# Nanobody mutations against a Sphingobacterium response regulator

Target, a Sphingobacterium response regulator (possibly a single domain of it): MKKRILIIDDKPAIGQLISIYLGNDYETHTVLSAVSAMEWLHNKNTVDLIISDYSMPEMNGFEFLMLLKGNELFKHIPIIFLSGEDSTATRIKLLENGADDFILKPFNPMELRLRINKALK

Starting nanobody, numbered sequentially along the chain: QVQLVESGGGLVQAEGSLRLSCLVSGDLGEGDILGWYRQAPGKQREFVARISGSGSTYYADSVRGRFTISKDNSKKTLYLQMGSLQPEDTAVYYCRLISTGLYWGQGTQVTVSS

Computed backbone of the complex, before any changes:
């Protein structure tokens, strides 16, 4: 069965590009905010991996990570963050608190695919 | 378990004001989001306002400039100050907590007469 990936990015074009690139090998669903992601996950939807933007209005990537890791149903879902900012402090903070990877934007689609495969192992 | 209890609803004339309160039973985490939603008869529940853990506020376009969301963490209470009320604001107003789980209150009726 195809692995299922939740994509969170407040820019629809980026979520669409990732979905199109991965769609034949993965089942993808895109939401535009961390709030929408939490709602979607609680609506009995299951995913094998989350790809999330870091800089989001209302709830940023770290706050989202903490809610995800605090929920028994979701804390084991691997999560990869995408960021347009190269902050070592932010990268370390996310990885120390359970994020599986951190990728700078703009990203190479082949690199993204390799990192997805690594997180799904 | 977390419970949310709304109060402050009632009947008010158009252009009037009301203040809704929502008491949260349980501890609030740093990233928890509190919000107000409403449901008018025959319509779907819609977003009204949310306040983030850091205190940033977000409003539906239909209420921007008329409603103010706020919270008092020491009292574990969420507020909605509603001003310039119109008949179209008539609805059941629900408190929501977005935390590790998602929670709704039971709702409080707001009725705006012309």
């Amino acid at each position: 069965m195809k692995k299922r990936i939740l994509i969170i990015d407040d820019k629809p074009a980026i979520g669409q590009l990732i979905s199109i690139y991965l769609g034949n090998d993965y089942e993808t669903h895109t939401v535009l905010s961390a709030v929408s992601a939490m709602e979607w996950l609680h609506n009995k939807n299951t995913v094998d991996l989350i790809i999330s933007d870091y800089s989001m209005p209302e709830m940023n990537g770290f706050e989202f990570l903490m809610l995800l890791k605090g929920n028994e149903l979701f804390k084991h879902i691997p999560i990869i963050f995408l960021s347009g900012e190269d902050s070592t402090a932010t990268r370390i903070k996310l990885l120390e608190n359970g994020a599986d990877d951190f990728i700078l934007k703009p990203f190479n689609p082949m690199e993204l695919r390799l990192r997805i495969n690594k997180a799904l192992k | 378990q977390v419970q949310l209890v709304e109060s402050g609803g009632g009947l008010v004339q158009a252009e009037g004001s009301l203040r809704l309160s929502c008491l949260v039973s349980g501890d609030l985490g740093e990233g928890d989001i509190l919000g107000w939603y409403r449901q008018a008869p025959g319509k779907q529940r819609e977003f009204v306002a949310r306040i983030s853990g850091s205190g940033s506020t977000y409003y539906a376009d239909s209420v921007r400039g008329r409603f103010t969301i706020s919270k008092d963490n020491s009292k574990k209470t969420l507020y909605l100050q509603m001003g310039s009320l119109q008949p179209e604001d008539t609805a059941v107003y629900y408190c929501r907590l977005i935390s590790t789980g998602l929670y709704w209150g039971q709702g409080t009726q707001v009725t705006v007469s012309s």

All structures and effects described here come from computational prediction, and none has been measured.

## Design 1: S99A

S99A is expected to make little difference. Ser99, in the nanobody's CDR3, only grazes the target's Met38 and Leu67, and alanine does the same, so the hydroxyl appears to contribute little. The starting sequence remains the template, the best design so far and the one that receives the next mutations.

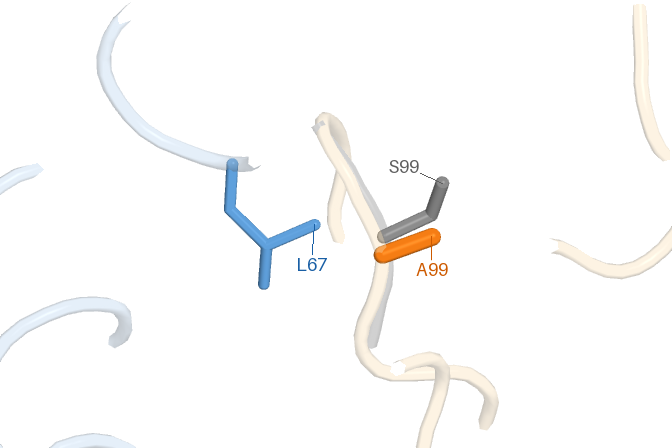
S99A near target Leu67, with the old side chain in gray, the new one in orange and the target in blue. Each close-up shows one of several predicted models, with close polar atoms joined by dashes; the text goes by what most predictions agree on, which may be fewer bonds.

## Design 2: Y58H+T100Y

With Y58H+T100Y, the nanobody is predicted to bind more weakly. In CDR2, Tyr58 rests against the target's Pro57 and Glu58 and hydrogen-bonds to the glutamate's backbone; histidine keeps only the packing against Glu58. In CDR3, Tyr100 preserves the threonine's backbone hydrogen bonds to target His42 and Asn71, but its packing shifts from Leu67 and Gly70 to Gly70 and Asn71. Either mutation could be responsible, and neither is kept.

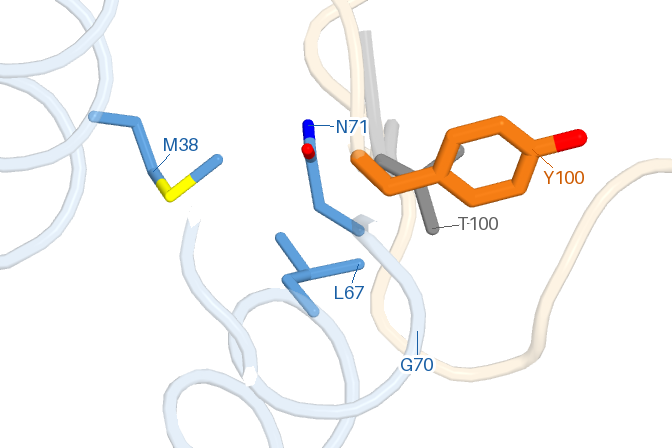
T100Y with target Met38, Leu67, Gly70 and Asn71.

## Design 3: I98G

I98G is expected to hurt badly. Ile98 in CDR3 lies against the target's Val35, and with glycine there the complex can no longer be modelled reliably. Glycine both removes a hydrophobic contact and frees the backbone, and either could unsettle the loop. Isoleucine stays.

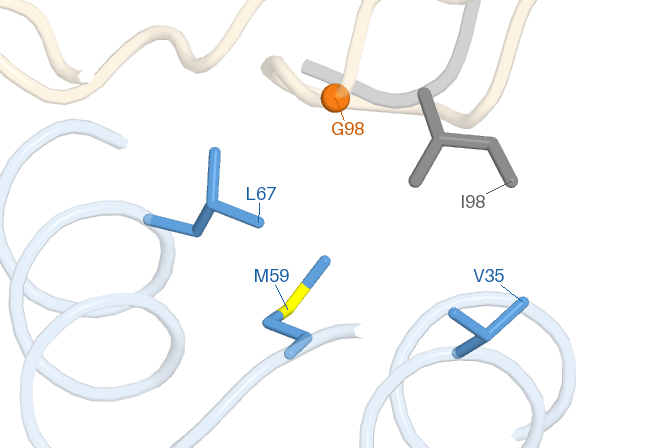
I98G with target Val35, Met59 and Leu67.

## Design 4: G31F

The G31F design is predicted to bind much more tightly. Gly31 in CDR1 has no side chain and merely brushes the target's Met59 and Glu63. Phenylalanine reaches Phe62, Glu63 and Met66 on a target helix. The likely benefit is that a broad, flat ring covers nonpolar surface that glycine leaves unused. This design becomes the template.

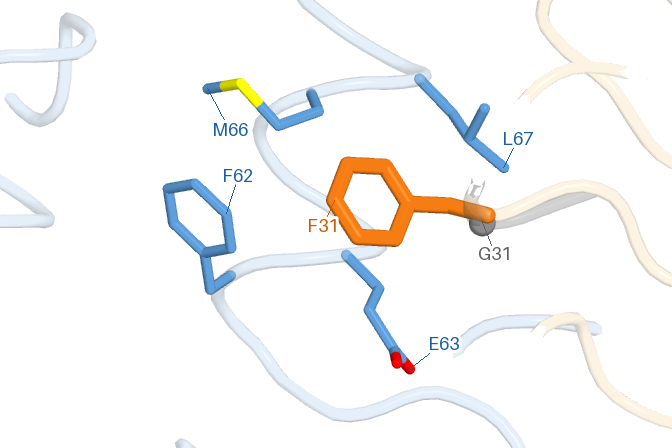
G31F beside target Phe62, Glu63, Met66 and Leu67.

## Design 5: F31I+L102Y

A large loss in predicted binding follows F31I+L102Y. Ile31 touches the target's Glu63 and Leu67 but gives up Phe62 and Met66. In CDR3, Leu102 sits against target Met38, Glu39 and His42, and tyrosine loses Met38. Elsewhere, the nanobody's Tyr37 gains a hydrogen bond to Glu39 and its Arg50 reaches Val35, evidently without compensating.

Both mutations forfeit hydrophobic contacts, so the loss cannot be assigned to one alone. The template keeps Phe31 and Leu102.

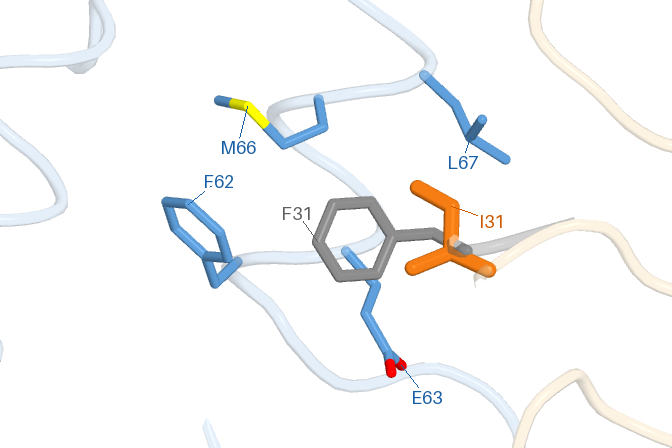
F31I beside target Phe62, Glu63, Met66 and Leu67.

## Design 6: S52N+T100I

S52N+T100I leaves predicted binding about where it was. Ser52 in CDR2 scarcely reaches the target's Glu58, whereas the longer asparagine hydrogen-bonds to its backbone. Ile100 retains the backbone bonds to target His42 and Asn71 while trading packing against Leu67 for Asn71. The nanobody's Arg50 also stops packing against Glu58. These shifts may cancel or may each be minor, and the template is unchanged.

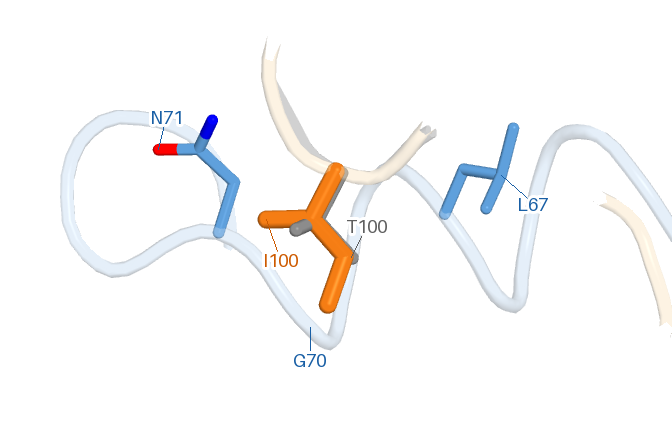
T100I with target Leu67, Gly70 and Asn71.

## Design 7: Y58F

Y58F is expected neither to help nor to hurt. Removing the hydroxyl from the nanobody's Tyr58 eliminates its hydrogen bond to the backbone of target Glu58, while the ring stays against that residue. The bond thus seems worth little, perhaps because water can satisfy the same groups. The mutation is not carried forward.

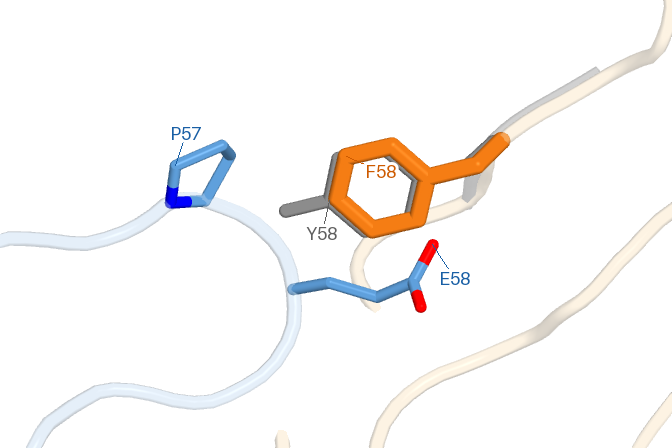
Y58F next to target Pro57 and Glu58.

## Design 8: G101R+L102Y

G101R+L102Y is predicted to weaken binding severely. In the template, CDR3's Gly101 makes glancing contact with target His42 and Asn71, and Leu102 lies against Met38, Glu39 and His42. The mutant has no dependable modelled position on the target, so its contacts cannot be read. Adjacent bulky side chains may crowd the helix, or the loop may need glycine's flexibility. Both mutations are dropped.

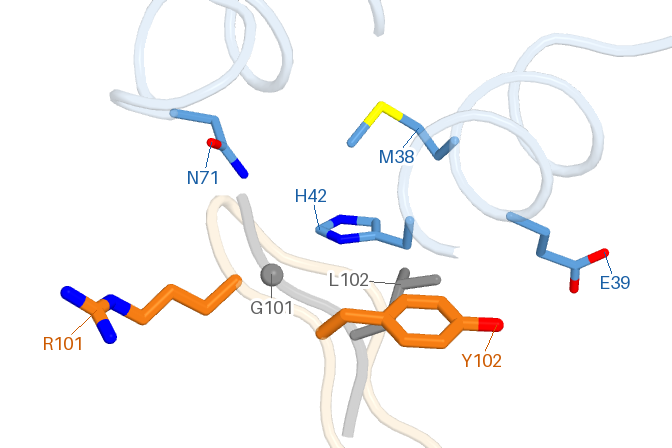
G101R+L102Y with target Met38, Glu39, His42 and Asn71.

## Design 9: T100L

On its own, T100L is expected to hurt a great deal. Like Thr100, the leucine makes backbone hydrogen bonds to target His42 and Asn71 and lies against Leu67 and Gly70, so the contacts do not explain the result.

One possibility is that the loop prefers a side chain branched at the beta carbon, as threonine and isoleucine are and leucine and tyrosine are not. That is tentative, since isoleucine and tyrosine came with other mutations. Thr100 stays.

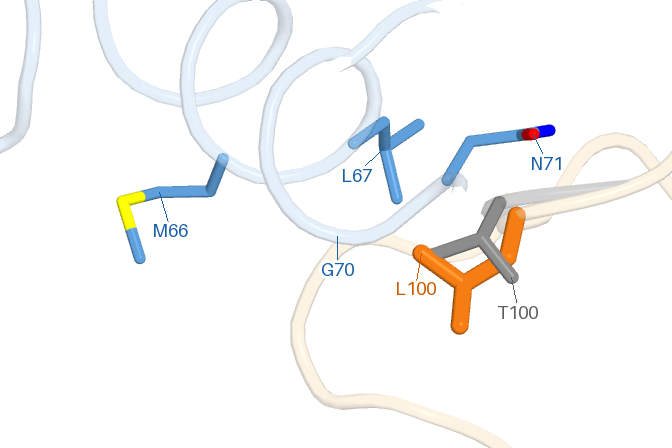
T100L with target Met66, Leu67, Gly70 and Asn71.

## Design 10: L102H

The nanobody carrying L102H is predicted to bind more weakly. Histidine keeps contact with the target's His42 but loses Met38 and Glu39. Its neighbors on the nanobody adjust: Ile98 moves from target Val35 to Met38, Arg50 picks up Val35, Tyr37 hydrogen-bonds to Glu39, and Ile33 leaves Glu58. A polar ring probably fits this stretch of helix less well than leucine does, in line with the poor showing of both designs containing Tyr102. Leucine is retained.

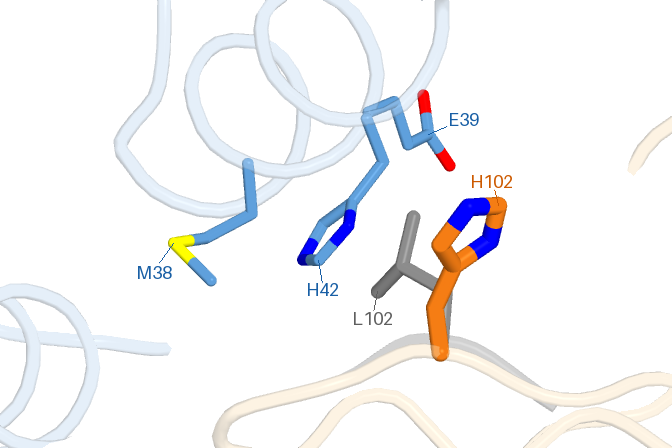
L102H beside target Met38, Glu39 and His42.

## Design 11: Y58N

Y58N is expected to help. The nanobody's Tyr58 lies against target Glu58 and hydrogen-bonds to its backbone, while asparagine makes only marginal contact, so the contacts offer no direct explanation. A smaller polar residue may simply be easier to accommodate beside this acidic loop. Asn58 joins Phe31 in the template.

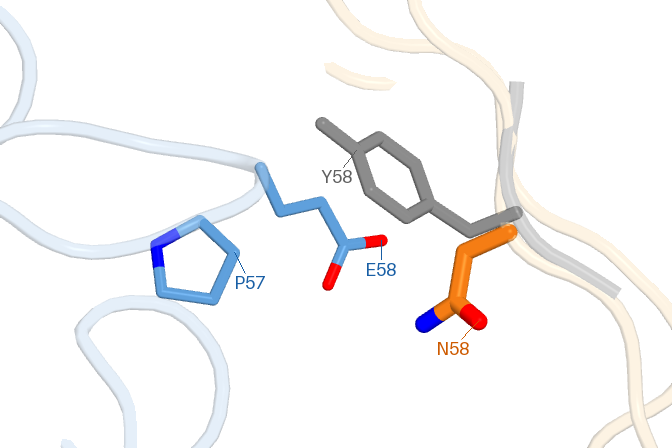
Y58N next to target Pro57 and Glu58.

## Design 12: S56K+S99V

With S56K+S99V, predicted binding falls sharply. Both serines are peripheral in the template, Ser56 in CDR2 skimming target Glu58 and Ser99 skimming Met38 and Leu67, yet the mutant gives no trustworthy model of the complex. Lysine near a glutamate looks attractive on charge alone, but it does not secure the pair. Position 99 accepts alanine and may lack room for valine, though the two mutations cannot be separated here. Neither is kept.

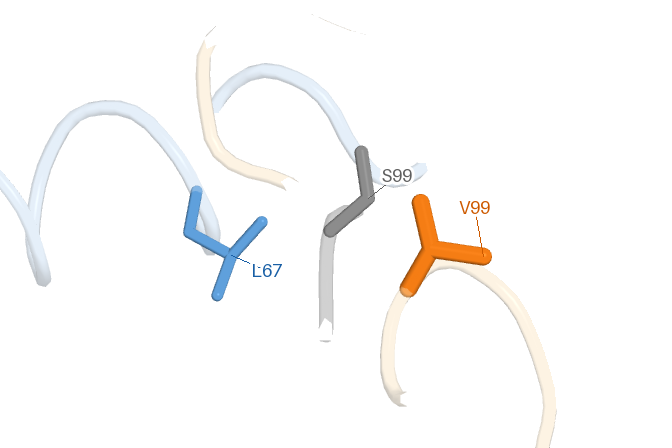
S99V near target Leu67.

## Design 13: I98W+T100L

I98W+T100L is expected to hurt. Trp98 keeps isoleucine's contact with target Val35, extends to Met38 and hydrogen-bonds to Glu39. Leu100 stays against Leu67 and Gly70 and keeps the backbone bond to Asn71, but loses the one to His42. The nanobody's Arg50 also loses its packing against Glu58.

Since T100L alone is very unfavorable in an earlier template, tryptophan need not be at fault and may even soften the loss. The template stands.

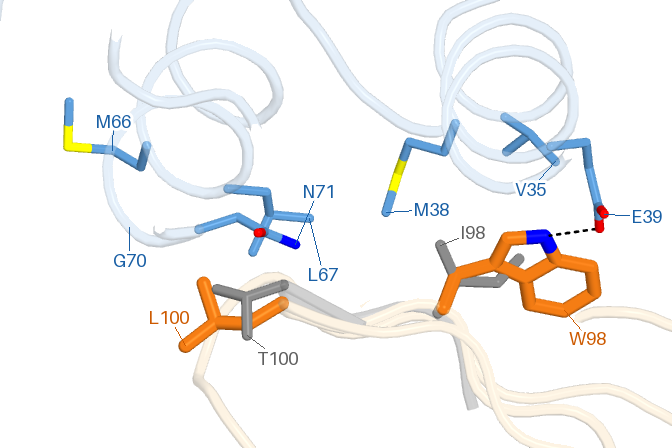
I98W+T100L with target Val35, Met38, Glu39, Met66, Leu67, Gly70 and Asn71.

## Design 14: S56I

No real change in binding is predicted for S56I. Ser56 is at the edge of reach of target Glu58, and isoleucine finds no consistent partner. The nanobody's Asn58 settles against Glu58 as its Ile33 and Arg50 lose their packing there. Position 56 seems to lie outside the working interface, where added hydrophobic bulk has nothing to cover. Serine stays.

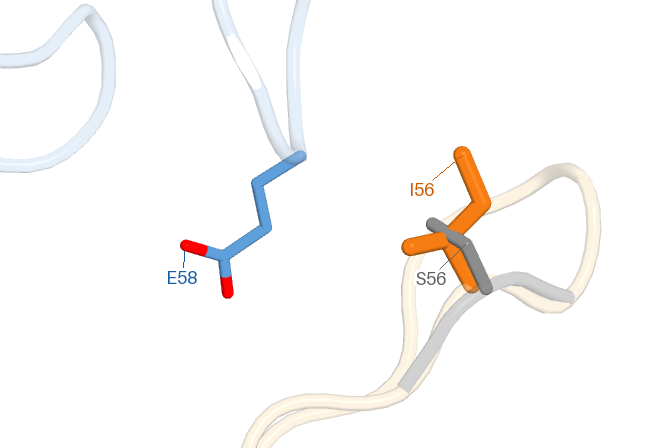
S56I near target Glu58.

## Design 15: R50Y+T100Y

R50Y+T100Y is predicted to bind far more weakly. In the template, Arg50 in CDR2 lies along target Glu58 and forms a salt bridge with it, while Thr100 holds CDR3 against His42, Leu67, Gly70 and Asn71. The mutant cannot be placed on the target with any certainty. Tyrosine cannot replace the arginine's charge, which makes R50Y a plausible cause, but T100Y also appears in the weaker design 2. Both are discarded.

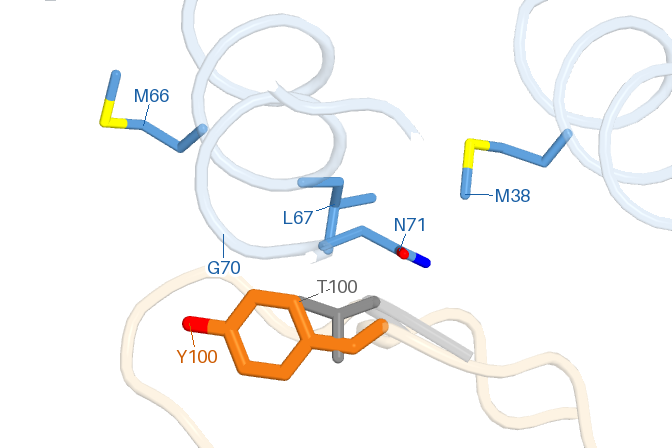
T100Y with target Met38, Met66, Leu67, Gly70 and Asn71.

## Design 16: S52N+I98L

Together, S52N+I98L are expected to help. Asn52 again hydrogen-bonds to the backbone of target Glu58, which serine hardly reaches. Leu98 keeps the contact with Val35 and adds Met38, plausibly because its branch sits farther from the backbone than isoleucine's.

The rest of the nanobody shifts too. Phe31 adds target Leu67, Tyr37 hydrogen-bonds to Glu39, and Arg96 lies closer against that glutamate. In exchange, Ile33 leaves Glu58, Thr100 loses its bond to His42, and Leu102 leaves Glu39. Neither mutation is tested alone, so the gain belongs to the pair, and both enter the template.

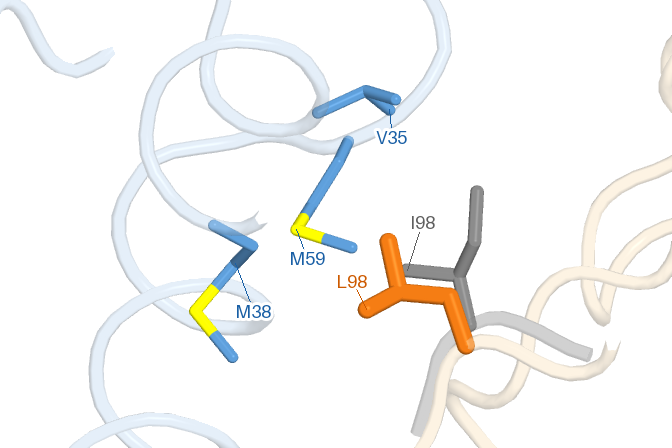
I98L with target Val35, Met38 and Met59.

## Design 17: N58Q

The predicted effect of N58Q is negligible. In this template, the nanobody's Asn58 hydrogen-bonds to target Glu58. Glutamine, longer by a methylene, rests against the glutamate instead, and the nanobody's Ile33 regains contact with it. Either amide seems acceptable, and a hydrogen bond from this position again looks dispensable. Asn58 is kept.

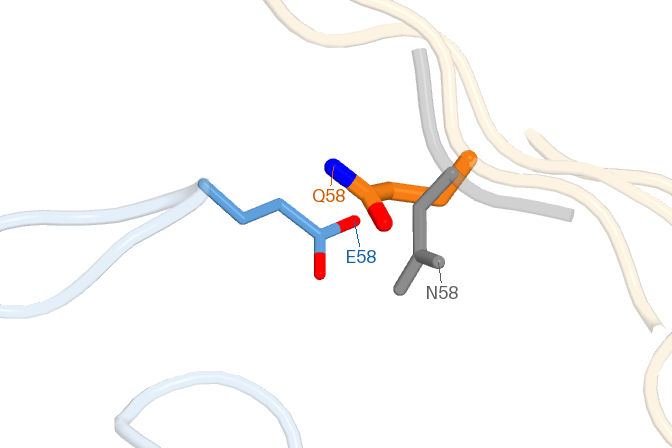
N58Q next to target Glu58.

## Design 18: R50H

R50H is expected to hurt severely. Arg50 lies against target Val35 and Glu58 and forms the salt bridge to Glu58. Histidine loses all of this and only brushes Met66, and the nanobody's Asn58 loses its hydrogen bond to Glu58 as well. Histidine is shorter and mostly uncharged at neutral pH, so the result suggests that arginine's reach and charge help position the nanobody. Arg50 stays.

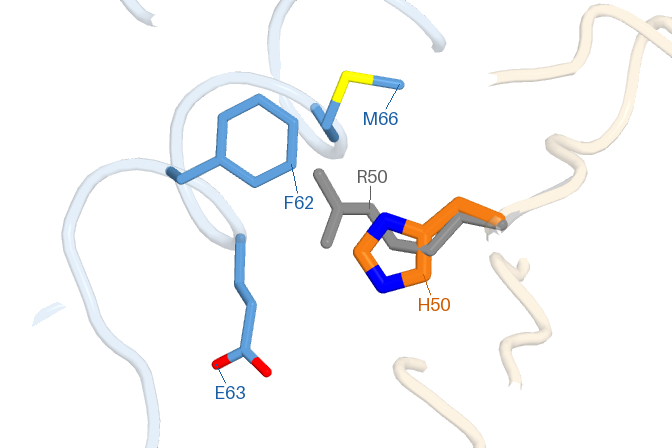
R50H with target Phe62, Glu63 and Met66, the old binder superimposed on the new pose.

## Design 19: R96Y

With R96Y, the nanobody is predicted to bind more weakly. Arg96 in CDR3 lies against target Glu39 and forms a salt bridge with it, whereas tyrosine makes only slight contact. The nanobody's Phe31 also loses Leu67, though its Asn58 gains packing against Glu58. Losing the charge pair is the likeliest cause, and Arg96 is retained.

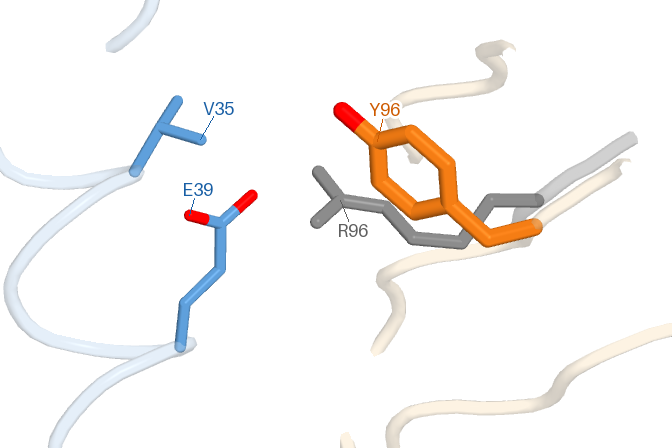
R96Y with target Val35 and Glu39.

## The final design

The best design overall is design 16, which carries G31F+S52N+Y58N+I98L. It is predicted to bind much more tightly than the starting nanobody, and its interface is modelled with confidence.

Final sequence: QVQLVESGGGLVQAEGSLRLSCLVSGDLGEFDILGWYRQAPGKQREFVARINGSGSTNYADSVRGRFTISKDNSKKTLYLQMGSLQPEDTAVYYCRLLSTGLYWGQGTQVTVSS

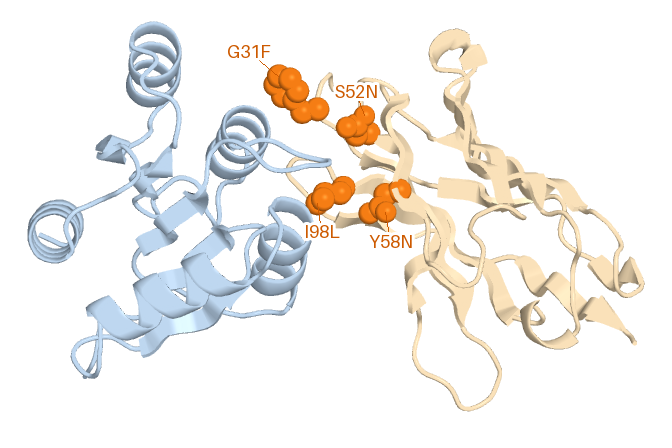
The final complex, with the target in pale blue, the nanobody in pale orange and the side chains that differ from the start as orange spheres.

## What this target wants from a binder

The predictions favor hydrophobic coverage of the target's helices. Phenylalanine at nanobody position 31, against Phe62, Glu63, Met66 and Leu67, gives the largest predicted gain. Position 98 favors a substantial nonpolar side chain, with leucine covering target Val35 and Met38. Leu102 is preferred beside target His42, and Ile33 rests on target Met59.

They also favor an arginine for each of two target glutamates: Arg50 for Glu58 and Arg96 for Glu39, which also accepts a hydrogen bond from the framework's Tyr37. Around target Glu58, amides suit nanobody positions 52 and 58, although Asn52 is supported only together with Leu98. Thr100 is the best-supported choice against target Leu67, Gly70 and Asn71, where its backbone supplies a hydrogen bond.

The predictions argue against replacing either arginine, and against glycine at 98, leucine at 100 and histidine at 102. Isoleucine at 31, tyrosine at 100 or 102, and the larger residues Lys56, Val99 and Arg101 are suspect, but appear only in paired mutations. Extra hydrophobic bulk at position 56, where it has no target surface to cover, brings no predicted benefit.